# Antibody mutations at the interface with a Nioella Lrp/AsnC protein

The target was the Lrp/AsnC ligand binding domain-containing protein from Nioella.

Target sequence: MMQTVFVQIRCKPGTTYDVAFAIVLKEIHAELYSTSGEYDLLVKLIIPKGDDIGRYINDAFRDVDGIERTLTTLTFKAF

Starting Fv, numbered sequentially along each chain: VH: QITLKESGPTLVKPTQTLTLTCTFSGFPQKFEDLGVSWIRQPPGKALEWLASILKGNEKYYNPSLKSRLTVTKDTSKNQVVLTMTNMDPVDTATYYCAREVRGILPYWGQGTLVTVSS VL: DIQMTQSPSSLSTSVGDRVTITCRASQDISNLLAWYQQKPGKAPKLLIYDASRLFSGVASRFSGSGSGTDFTFTISSLQPEDVATYFCQQTYSYPITFGQGTKLEIK

The two are predicted to dock like this:
Amino acid sequence: MMQTVFVQIRCKPGTTYDVAFAIVLKEIHAELYSTSGEYDLLVKLIIPKGDDIGRYINDAFRDVDGIERTLTTLTFKAF
Amino acid sequence: QITLKESGPTLVKPTQTLTLTCTFSGFPQKFEDLGVSWIRQPPGKALEWLASILKGNEKYYNPSLKSRLTVTKDTSKNQVVLTMTNMDPVDTATYYCAREVRGILPYWGQGTLVTVSS
Amino acid sequence: DIQMTQSPSSLSTSVGDRVTITCRASQDISNLLAWYQQKPGKAPKLLIYDASRLFSGVASRFSGSGSGTDFTFTISSLQPEDVATYFCQQTYSYPITFGQGTKLEIK
């Protein structure tokens, strides 16, 4: 059983495309978008229920250079 | 665990058609969105790219082999299929499928040795 | 078609040595070059993409540099597990083309 989690990523200036491509090459994303506003990228993750979500996200992004901060949004129900 | 695996015959006679399949596991994207390359390597020799099939069924072929190659996606089985006609002993090689992302090949199958002989 | 020429074709050095392999493209490919490691009987593994960026999980002793037509791959301090053949690949255009490989051995 899987759950959906969204992560917004703020990238260091000038690094957004590099961060996005590193994420793509790791194949960690179900969907990935550039966004306007406070954050630069939006990542959709599909994570097995029962896994430690915090560890999963930390491990997924740990070796991606150029990330300034992240904001994780859990989801409960899809309509 | 992201994996690719090639399957097909290990022995083919000259003039026969080779059909290889590539099966994917552990990728979070939809199968139809995955780009895939086929690459071969004769024993002790350099890698040779054969074909790519990308998102939207966009296809590219090695120009020197184009008349002999067909690459397709079988969405009912989540497999990519390579067909190579008129096999010859010089086509003896290990055949790989690999995930392709903007020309880069981050994940490869283990490869399958195909021997072409009488 | 873009031809990729590697040098040397083989190299024998000692553990701890600095290793340098070069790759030349027949035309300007910007920084769109990847390096792969291949051990006998195994598939290639991606080490470096976009000339200088380390792929996930790759040891920091591996590095790459260059742009345009001339590219360099470096192992800062050779380890026993680095015995392999190394290939460059241009990612600029189809047809995808590879260098002929550099076989690295330990004395």
């Amino acid at each position: 059983m899987m759950q959906t989690v969204f992560v917004q990523i703020r990238c260091k200036p000038g690094t957004t495309y590099d961060v996005a491509f590193a994420i793509v090459l790791k194949e960690i994303h179900a969907e990935l978008y550039s966004t306007s506003g406070e954050y630069d990228l939006l990542v959709k993750l599909i994570i097995p229920k029962g896994d430690d979500i915090g560890r999963y996200i930390n491990d997924a992004f740990r070796d991606v250079d150029g990330i300034e901060r992240t904001l994780t949004t859990l989801t409960f129900k899809a309509f | 665990q992201i994996t690719l695996k090639e399957s097909g015959p290990t022995l083919v006679k000259p003039t026969q058609t080779l059909t290889l399949t590539c099966t994917f596991s552990g990728f979070p994207q939809k199968f139809e969105d995955l780009g895939v390359s086929w690459i071969r390597q004769p024993p002790g020799k350099a890698l040779e790219w054969l074909a790519s099939i990308l998102k939207g069924n966009e296809k590219y072929y090695n120009p020197s082999l184009k008349s002999r190659l067909t690459v397709t996606k079988d969405t009912s089985k989540n497999q990519v299929v390579l067909t190579m006609t008129n096999m010859d002993p010089v086509d003896t090689a290990t055949y790989y499928c690999a995930r392709e992302v903007r020309g880069i090949l981050p994940y490869w199958g283990q490869g399958t040795l195909v021997t072409v002989s009488s | 078609d873009i031809q990729m020429t590697q040098s040397p074709s083989s190299l024998s050095t000692s553990v701890g040595d600095r290793v340098t392999i070069t790759c030349r493209a027949s035309q300007d490919i910007s920084n769109l070059l990847a390096w792969y490691q291949q051990k006998p009987g195994k598939a290639p593994k991606l080490l470096i993409y976009d000339a200088s960026r380390l792929f996930s999980g790759v040891a920091s002793r591996f590095s790459g540099s260059g742009s345009g037509t001339d590219f360099t791959f470096t192992i800062s301090s050779l380890q026993p597990e680095d015995v392999a053949t190394y290939f460059c690949q241009q990612t600029y255009s189809y047809p995808i083309t590879f260098g002929q490989g550099t076989k690295l051995e330990i004395k």

Every structure and effect on binding described here was computed by a prediction model rather than measured.

## 1. VH P28W

VH Pro28, in CDR-H1, lay against target Glu27 and His29. With tryptophan there, predicted binding was about the same, and the starting design was retained. The indole reached target Met2, Ala30 and Ile46 instead, while VH Phe27 left target Glu27, so gains and losses may have cancelled.

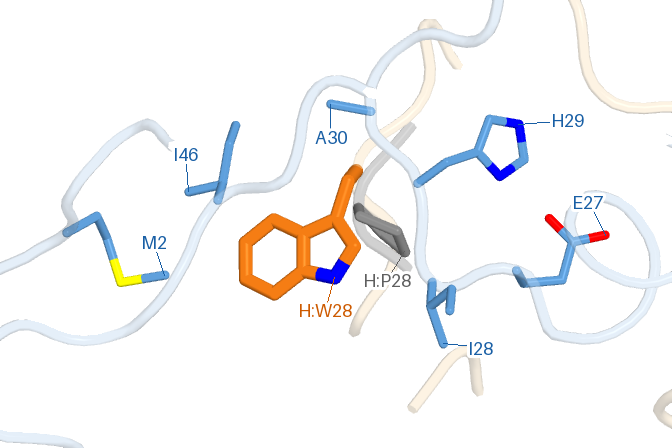
VH P28W near target Glu27, His29 and Ile46, with the old side chain gray, the new one orange and target residues blue. Here and below, any dashes link polar atoms that lie close in one sampled model; some don't hold up in repeat predictions, and the text doesn't count them.

## 2. VL R53K

VL Arg53, in CDR-L2, formed a salt bridge with target Asp18. Lysine left predicted binding essentially unchanged and was not adopted. The bridge survived, suggesting that either positive side chain could serve.

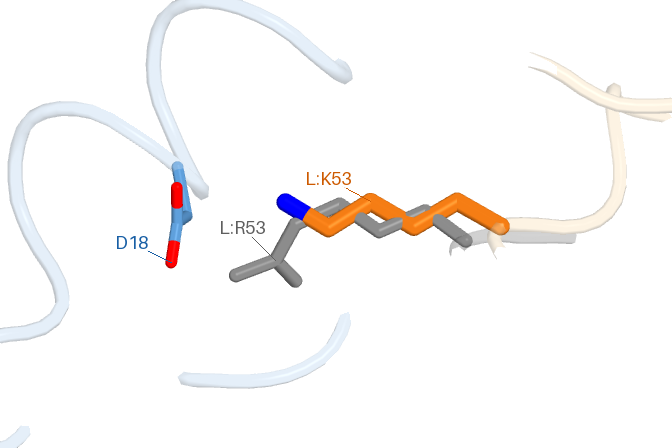
VL R53K beside target Asp18.

## 3. VH R102S and VL Y49G

VH Arg102, in CDR-H3, touched target Phe21, while framework VL Tyr49 covered both Phe21 and Leu25 on the target's helix. Shrinking them to serine and glycine was predicted to impair binding, and the pair was dropped. Neither small residue held a steady contact, and VH Val101 also lost target Phe21. VL Asp50 and Arg53 now met that ring, but probably could not replace the hydrophobic packing.

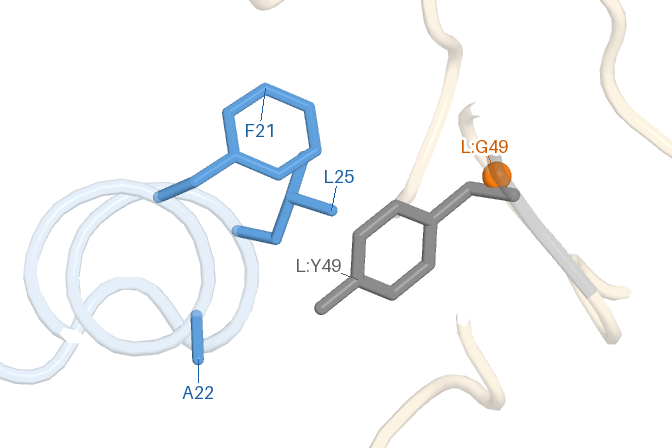
VL Y49G with target Phe21, Ala22 and Leu25.

## 4. VH Q29R and VH R102D

VH Gln29, in CDR-H1, hydrogen-bonded to target Glu27 and His29, and VH Arg102 rested on target Phe21. With arginine and aspartate in their respective places, predicted binding was weaker, so the starting design stayed. VH Arg29 touched target His29 without those hydrogen bonds, and VH Asp102 still met target Phe21. Either the lost bonds or a carboxylate beside an aromatic ring could have been responsible.

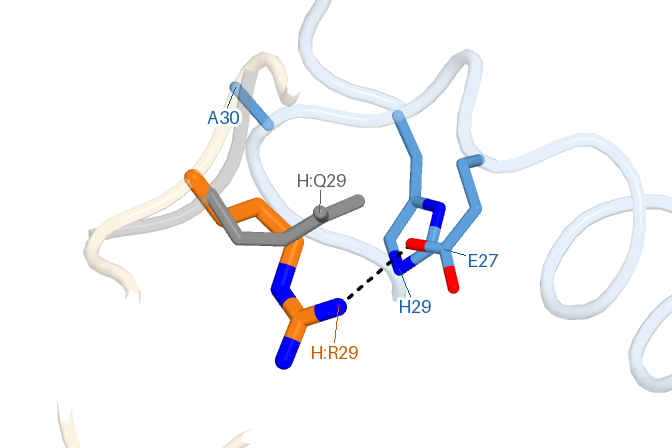
VH Q29R with target Glu27, His29 and Ala30.

## 5. VH P28Y

Tyrosine replaced VH Pro28, the neighbour of target Glu27 and His29. This mutant was expected to bind about as well as the start and was set aside. Like tryptophan, it shifted to target Ala30 and Ile46 while VH Phe27 lost its contact, apparently another even trade.

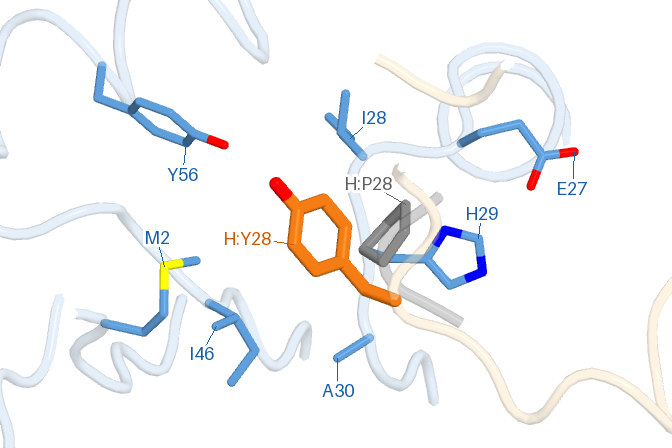
VH P28Y among target Glu27, His29, Ala30 and Ile46.

## 6. VH R99Q

VH Arg99, in CDR-H3, made a salt bridge with target Glu27. Neutral glutamine was predicted to impair binding severely and was rejected. The antibody could no longer be placed reliably on the target, leaving no contacts to interpret.

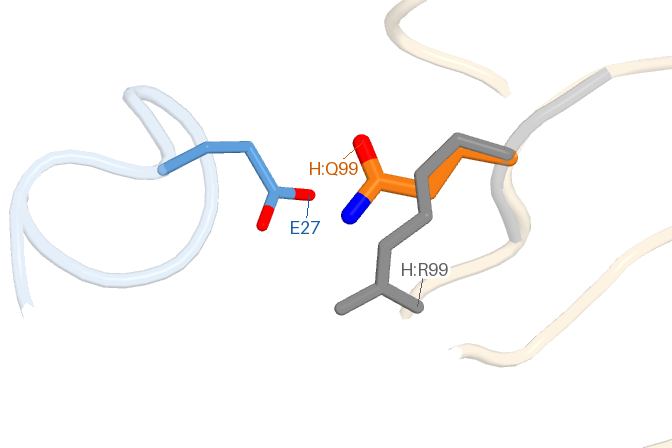
VH R99Q near target Glu27, overlaid on the earlier design's pose.

## 7. VH F27E and VL Y49M

VH Phe27, in CDR-H1, leaned on target Glu27, and VL Tyr49 on target Phe21 and Leu25. Exchanging these rings for glutamate and methionine made predicted binding far weaker, and neither was kept. No dependable complex emerged. Charge repulsion at target Glu27 and poorer packing on the helix were both plausible, but could not be separated.

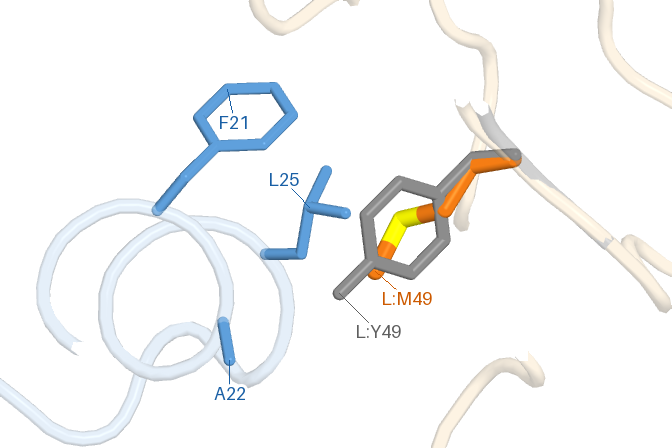
VL Y49M near target Phe21 and Leu25, overlaid on the earlier design's pose.

## 8. VL Y49E

Here VL Tyr49, the partner of target Phe21 and Leu25, changed alone to glutamate. The mutant was expected to be a much weaker binder and was discarded. Its position on the target was uncertain, perhaps because a carboxylate is costly to bury against hydrophobic side chains.

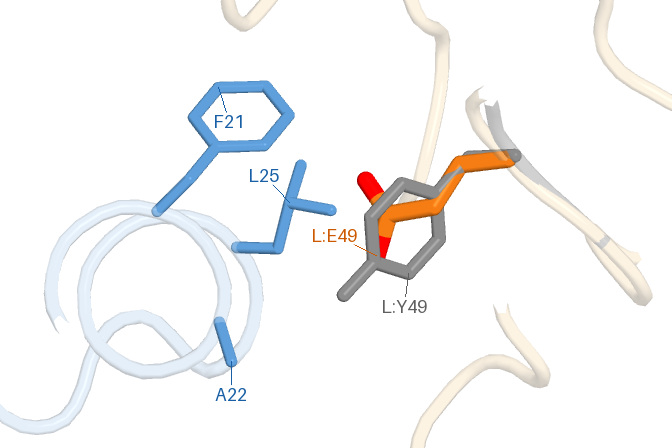
VL Y49E near target Phe21 and Leu25, overlaid on the earlier design's pose.

## 9. VH R99D

Aspartate reversed the charge of VH Arg99, the salt-bridge partner of target Glu27. The mutation was predicted to improve binding, giving a new best design so far. VH Asp99 sat close to target Glu27 despite their like charges, and VH Tyr107 added packing against target Lys26. These contacts did not readily explain the gain.

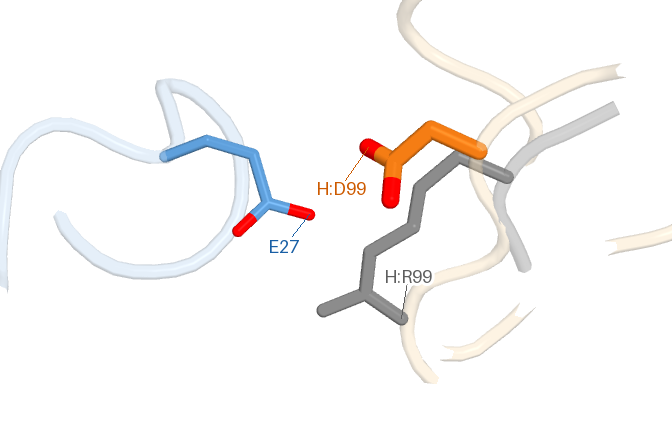
VH R99D beside target Glu27.

## 10. VH Q29R

With VH Asp99 in place, arginine replaced VH Gln29, which had hydrogen-bonded to target Glu27 and His29. Predicted binding was stronger, and the mutation was carried forward. VH Arg29 formed a salt bridge with target Glu27 and touched target His29 and Ala30. That bridge was absent in mutant 4, so replacing VH Arg99 had probably freed the glutamate for a new partner.

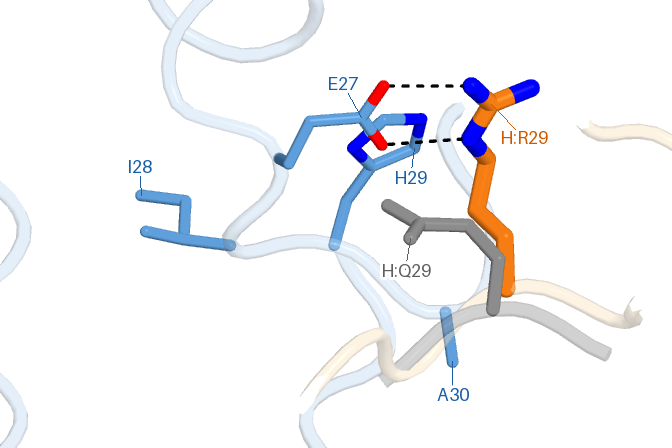
VH Q29R with target Glu27, Ile28, His29 and Ala30.

## 11. VH V101W and VL R53Y

VH Val101, in CDR-H3, nestled against target Phe21 and Leu25, while VL Arg53 paired with target Asp18. Introducing tryptophan and tyrosine was predicted to impair binding greatly, and both were dropped. There was no trustworthy binding geometry. The indole may have crowded the helix, and tyrosine could not form a salt bridge, but neither mutation was tested alone.

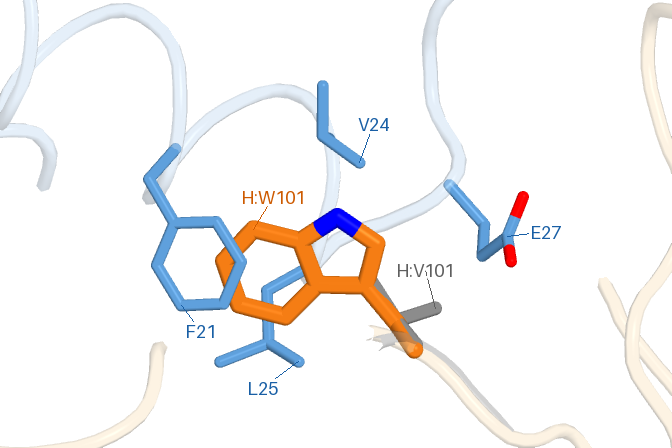
VH V101W near target Phe21, Val24 and Leu25, overlaid on the earlier design's pose.

## 12. VH D99L

VH Asp99, next to target Glu27, became leucine, similar in size but nonpolar. Predicted binding was far weaker than for the best design so far, so aspartate stayed. As with glutamine, the complex could not be modelled with confidence. Both neutral residues had fared badly, suggesting that this position needed more than relief from charge repulsion.

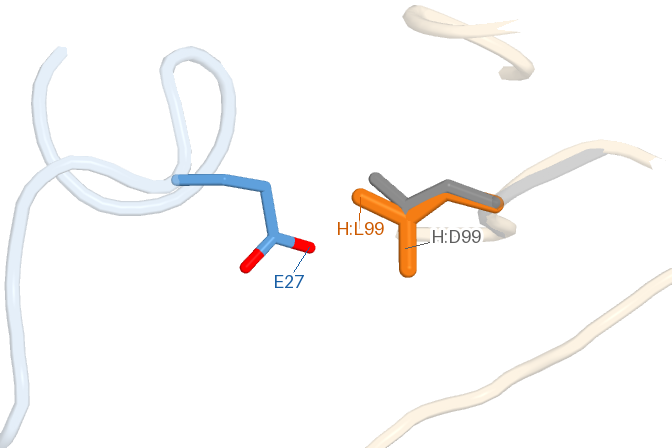
VH D99L near target Glu27, overlaid on the earlier design's pose.

## 13. VH I104V and VL R53K

VH Ile104, in CDR-H3, contacted target Phe21 and Leu25, and VL Arg53 bridged to target Asp18. With valine and lysine, the mutant was expected to be a stronger binder and became the best design so far. VH Val104 touched only target Leu25, while VL Lys53 kept the bridge. Lysine alone had made little difference in the starting design, hinting at a better fit for valine, but valine was never tested separately.

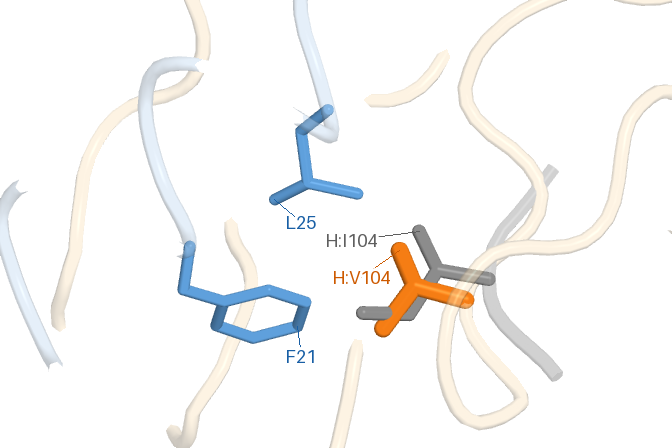
VH I104V with target Phe21 and Leu25.

## 14. VH R102K

VH Arg102, lying against target Phe21, was changed to lysine. Predicted binding hardly moved, and arginine was retained. Lysine made the same contact, so either long, positive side chain seemed able to cover the ring.

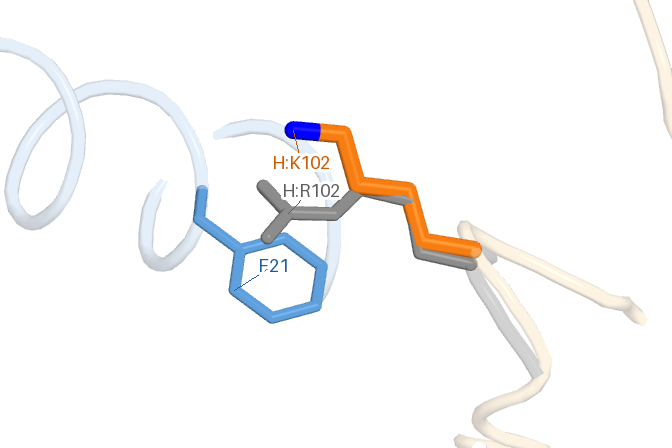
VH R102K beside target Phe21.

## 15. VH F27K

Lysine replaced VH Phe27, whose ring flanked target Glu27. This was predicted to impair binding and was not kept. Despite its complementary charge, lysine found no lasting contact, suggesting that packing mattered more at this position.

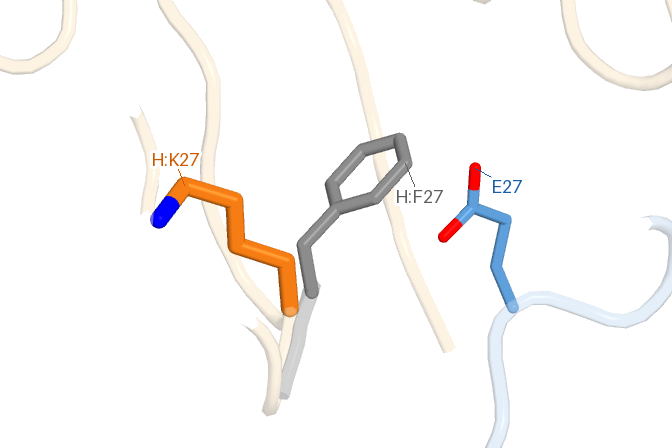
VH F27K beside target Glu27.

## 16. VH D99R

VH Asp99, still close to target Glu27, reverted to arginine. Predicted binding was much weaker, and the reversion was rejected. VH Arg99 regained its salt bridge with target Glu27, but VH Arg29 lost its own. The two arginines probably competed for one carboxylate.

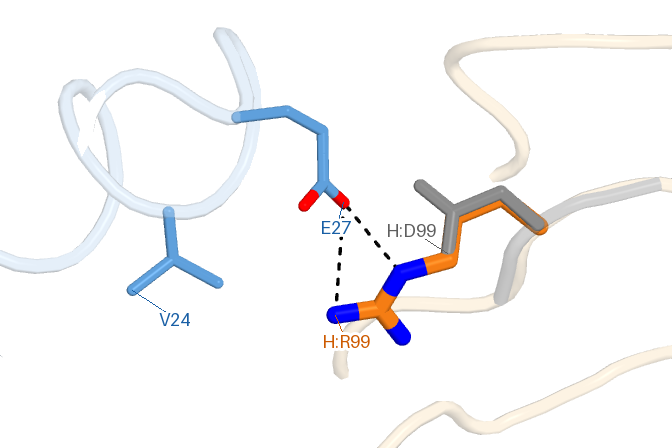
VH D99R with target Val24 and Glu27.

## 17. VH D99R and VH R102K

The same reversion beside target Glu27 was combined with lysine in place of VH Arg102, which touched target Phe21. The mutant was expected to be a far weaker binder and was discarded. Lysine preserved its contact, but VH Arg29 again lost its bridge. Given mutants 14 and 16, the reversion was the likely cause.

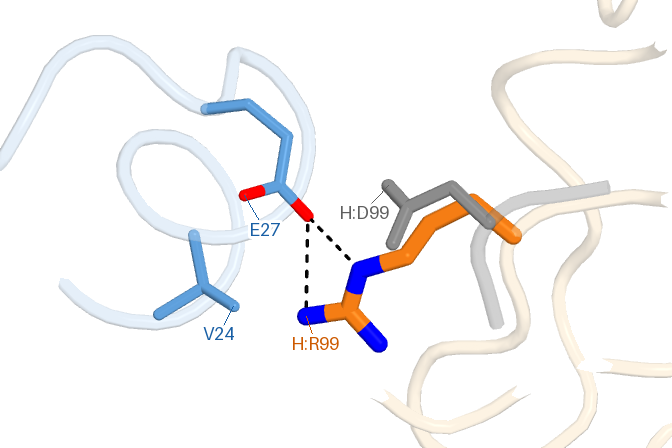
VH D99R in the double mutant, with target Val24 and Glu27.

## 18. VH P28E and VL F55M

By now VH Pro28 lay along target Glu27 through Ala30, and VL Phe55, in CDR-L2, touched target Leu25 and Lys26. Substituting glutamate and methionine was predicted to impair binding sharply, so neither was adopted. VH Glu28 moved to target Ala30 and Ile46, VH Phe27 lost target Glu27, and VL Met55 kept only target Leu25. Aromatics at VH position 28 had made a similar shift harmlessly, so the added charge or the missing VL ring may have mattered more.

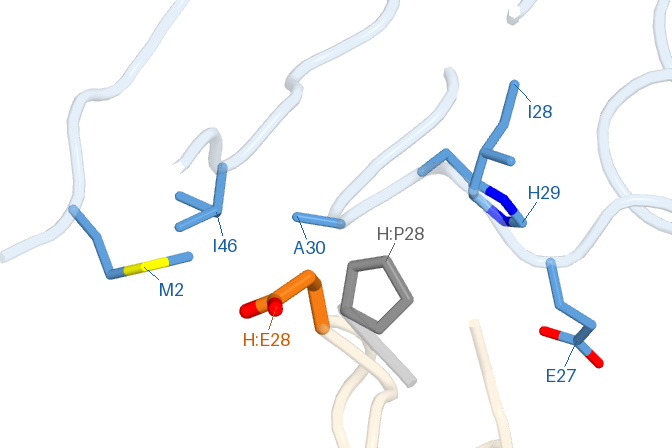
VH P28E among target Glu27, His29, Ala30 and Ile46.

## The final design and what the predictions favored

Mutant 13 was the best overall, carrying VH Q29R, R99D and I104V with VL R53K. Its interface was modelled confidently, and its predicted binding was far stronger than the start's.

Final sequence: VH: QITLKESGPTLVKPTQTLTLTCTFSGFPRKFEDLGVSWIRQPPGKALEWLASILKGNEKYYNPSLKSRLTVTKDTSKNQVVLTMTNMDPVDTATYYCADEVRGVLPYWGQGTLVTVSS VL: DIQMTQSPSSLSTSVGDRVTITCRASQDISNLLAWYQQKPGKAPKLLIYDASKLFSGVASRFSGSGSGTDFTFTISSLQPEDVATYFCQQTYSYPITFGQGTKLEIK

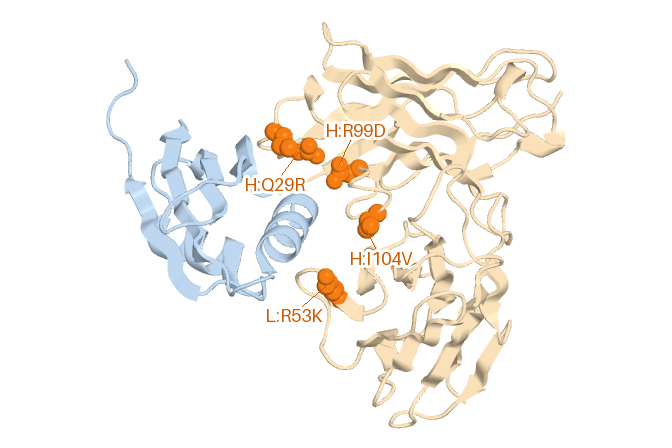
The final complex, with the target pale blue, the binder pale orange and side chains that differ from the start as orange spheres.

Over target Phe21 and Leu25, the predictions favored a hydrophobic cover: compact VH Val101, Val104 and Pro106, aromatic VL Tyr49 and Phe55, and the long arm of arginine or lysine at VH 102. Polar contacts completed this side, with a positive residue at VL 53 meeting target Asp18, and VL Ser56 and Gly57 hydrogen-bonding to target Asp63.

Around target Glu27, they favored a single salt bridge from VH Arg29, accompanied by aspartate at VH 99 and packing from VH Ile2, Phe27, Pro28 and Tyr107. VH 28 also tolerated tryptophan or tyrosine.

The predictions argued against arginine, glutamine or leucine at VH 99, lysine at VH 27 and glutamate at VL 49. Bulk at VH 101, acids at VH 27, 28 or 102, and loss of the ring at VL 55 were also suspect, though each appeared only in a double mutant.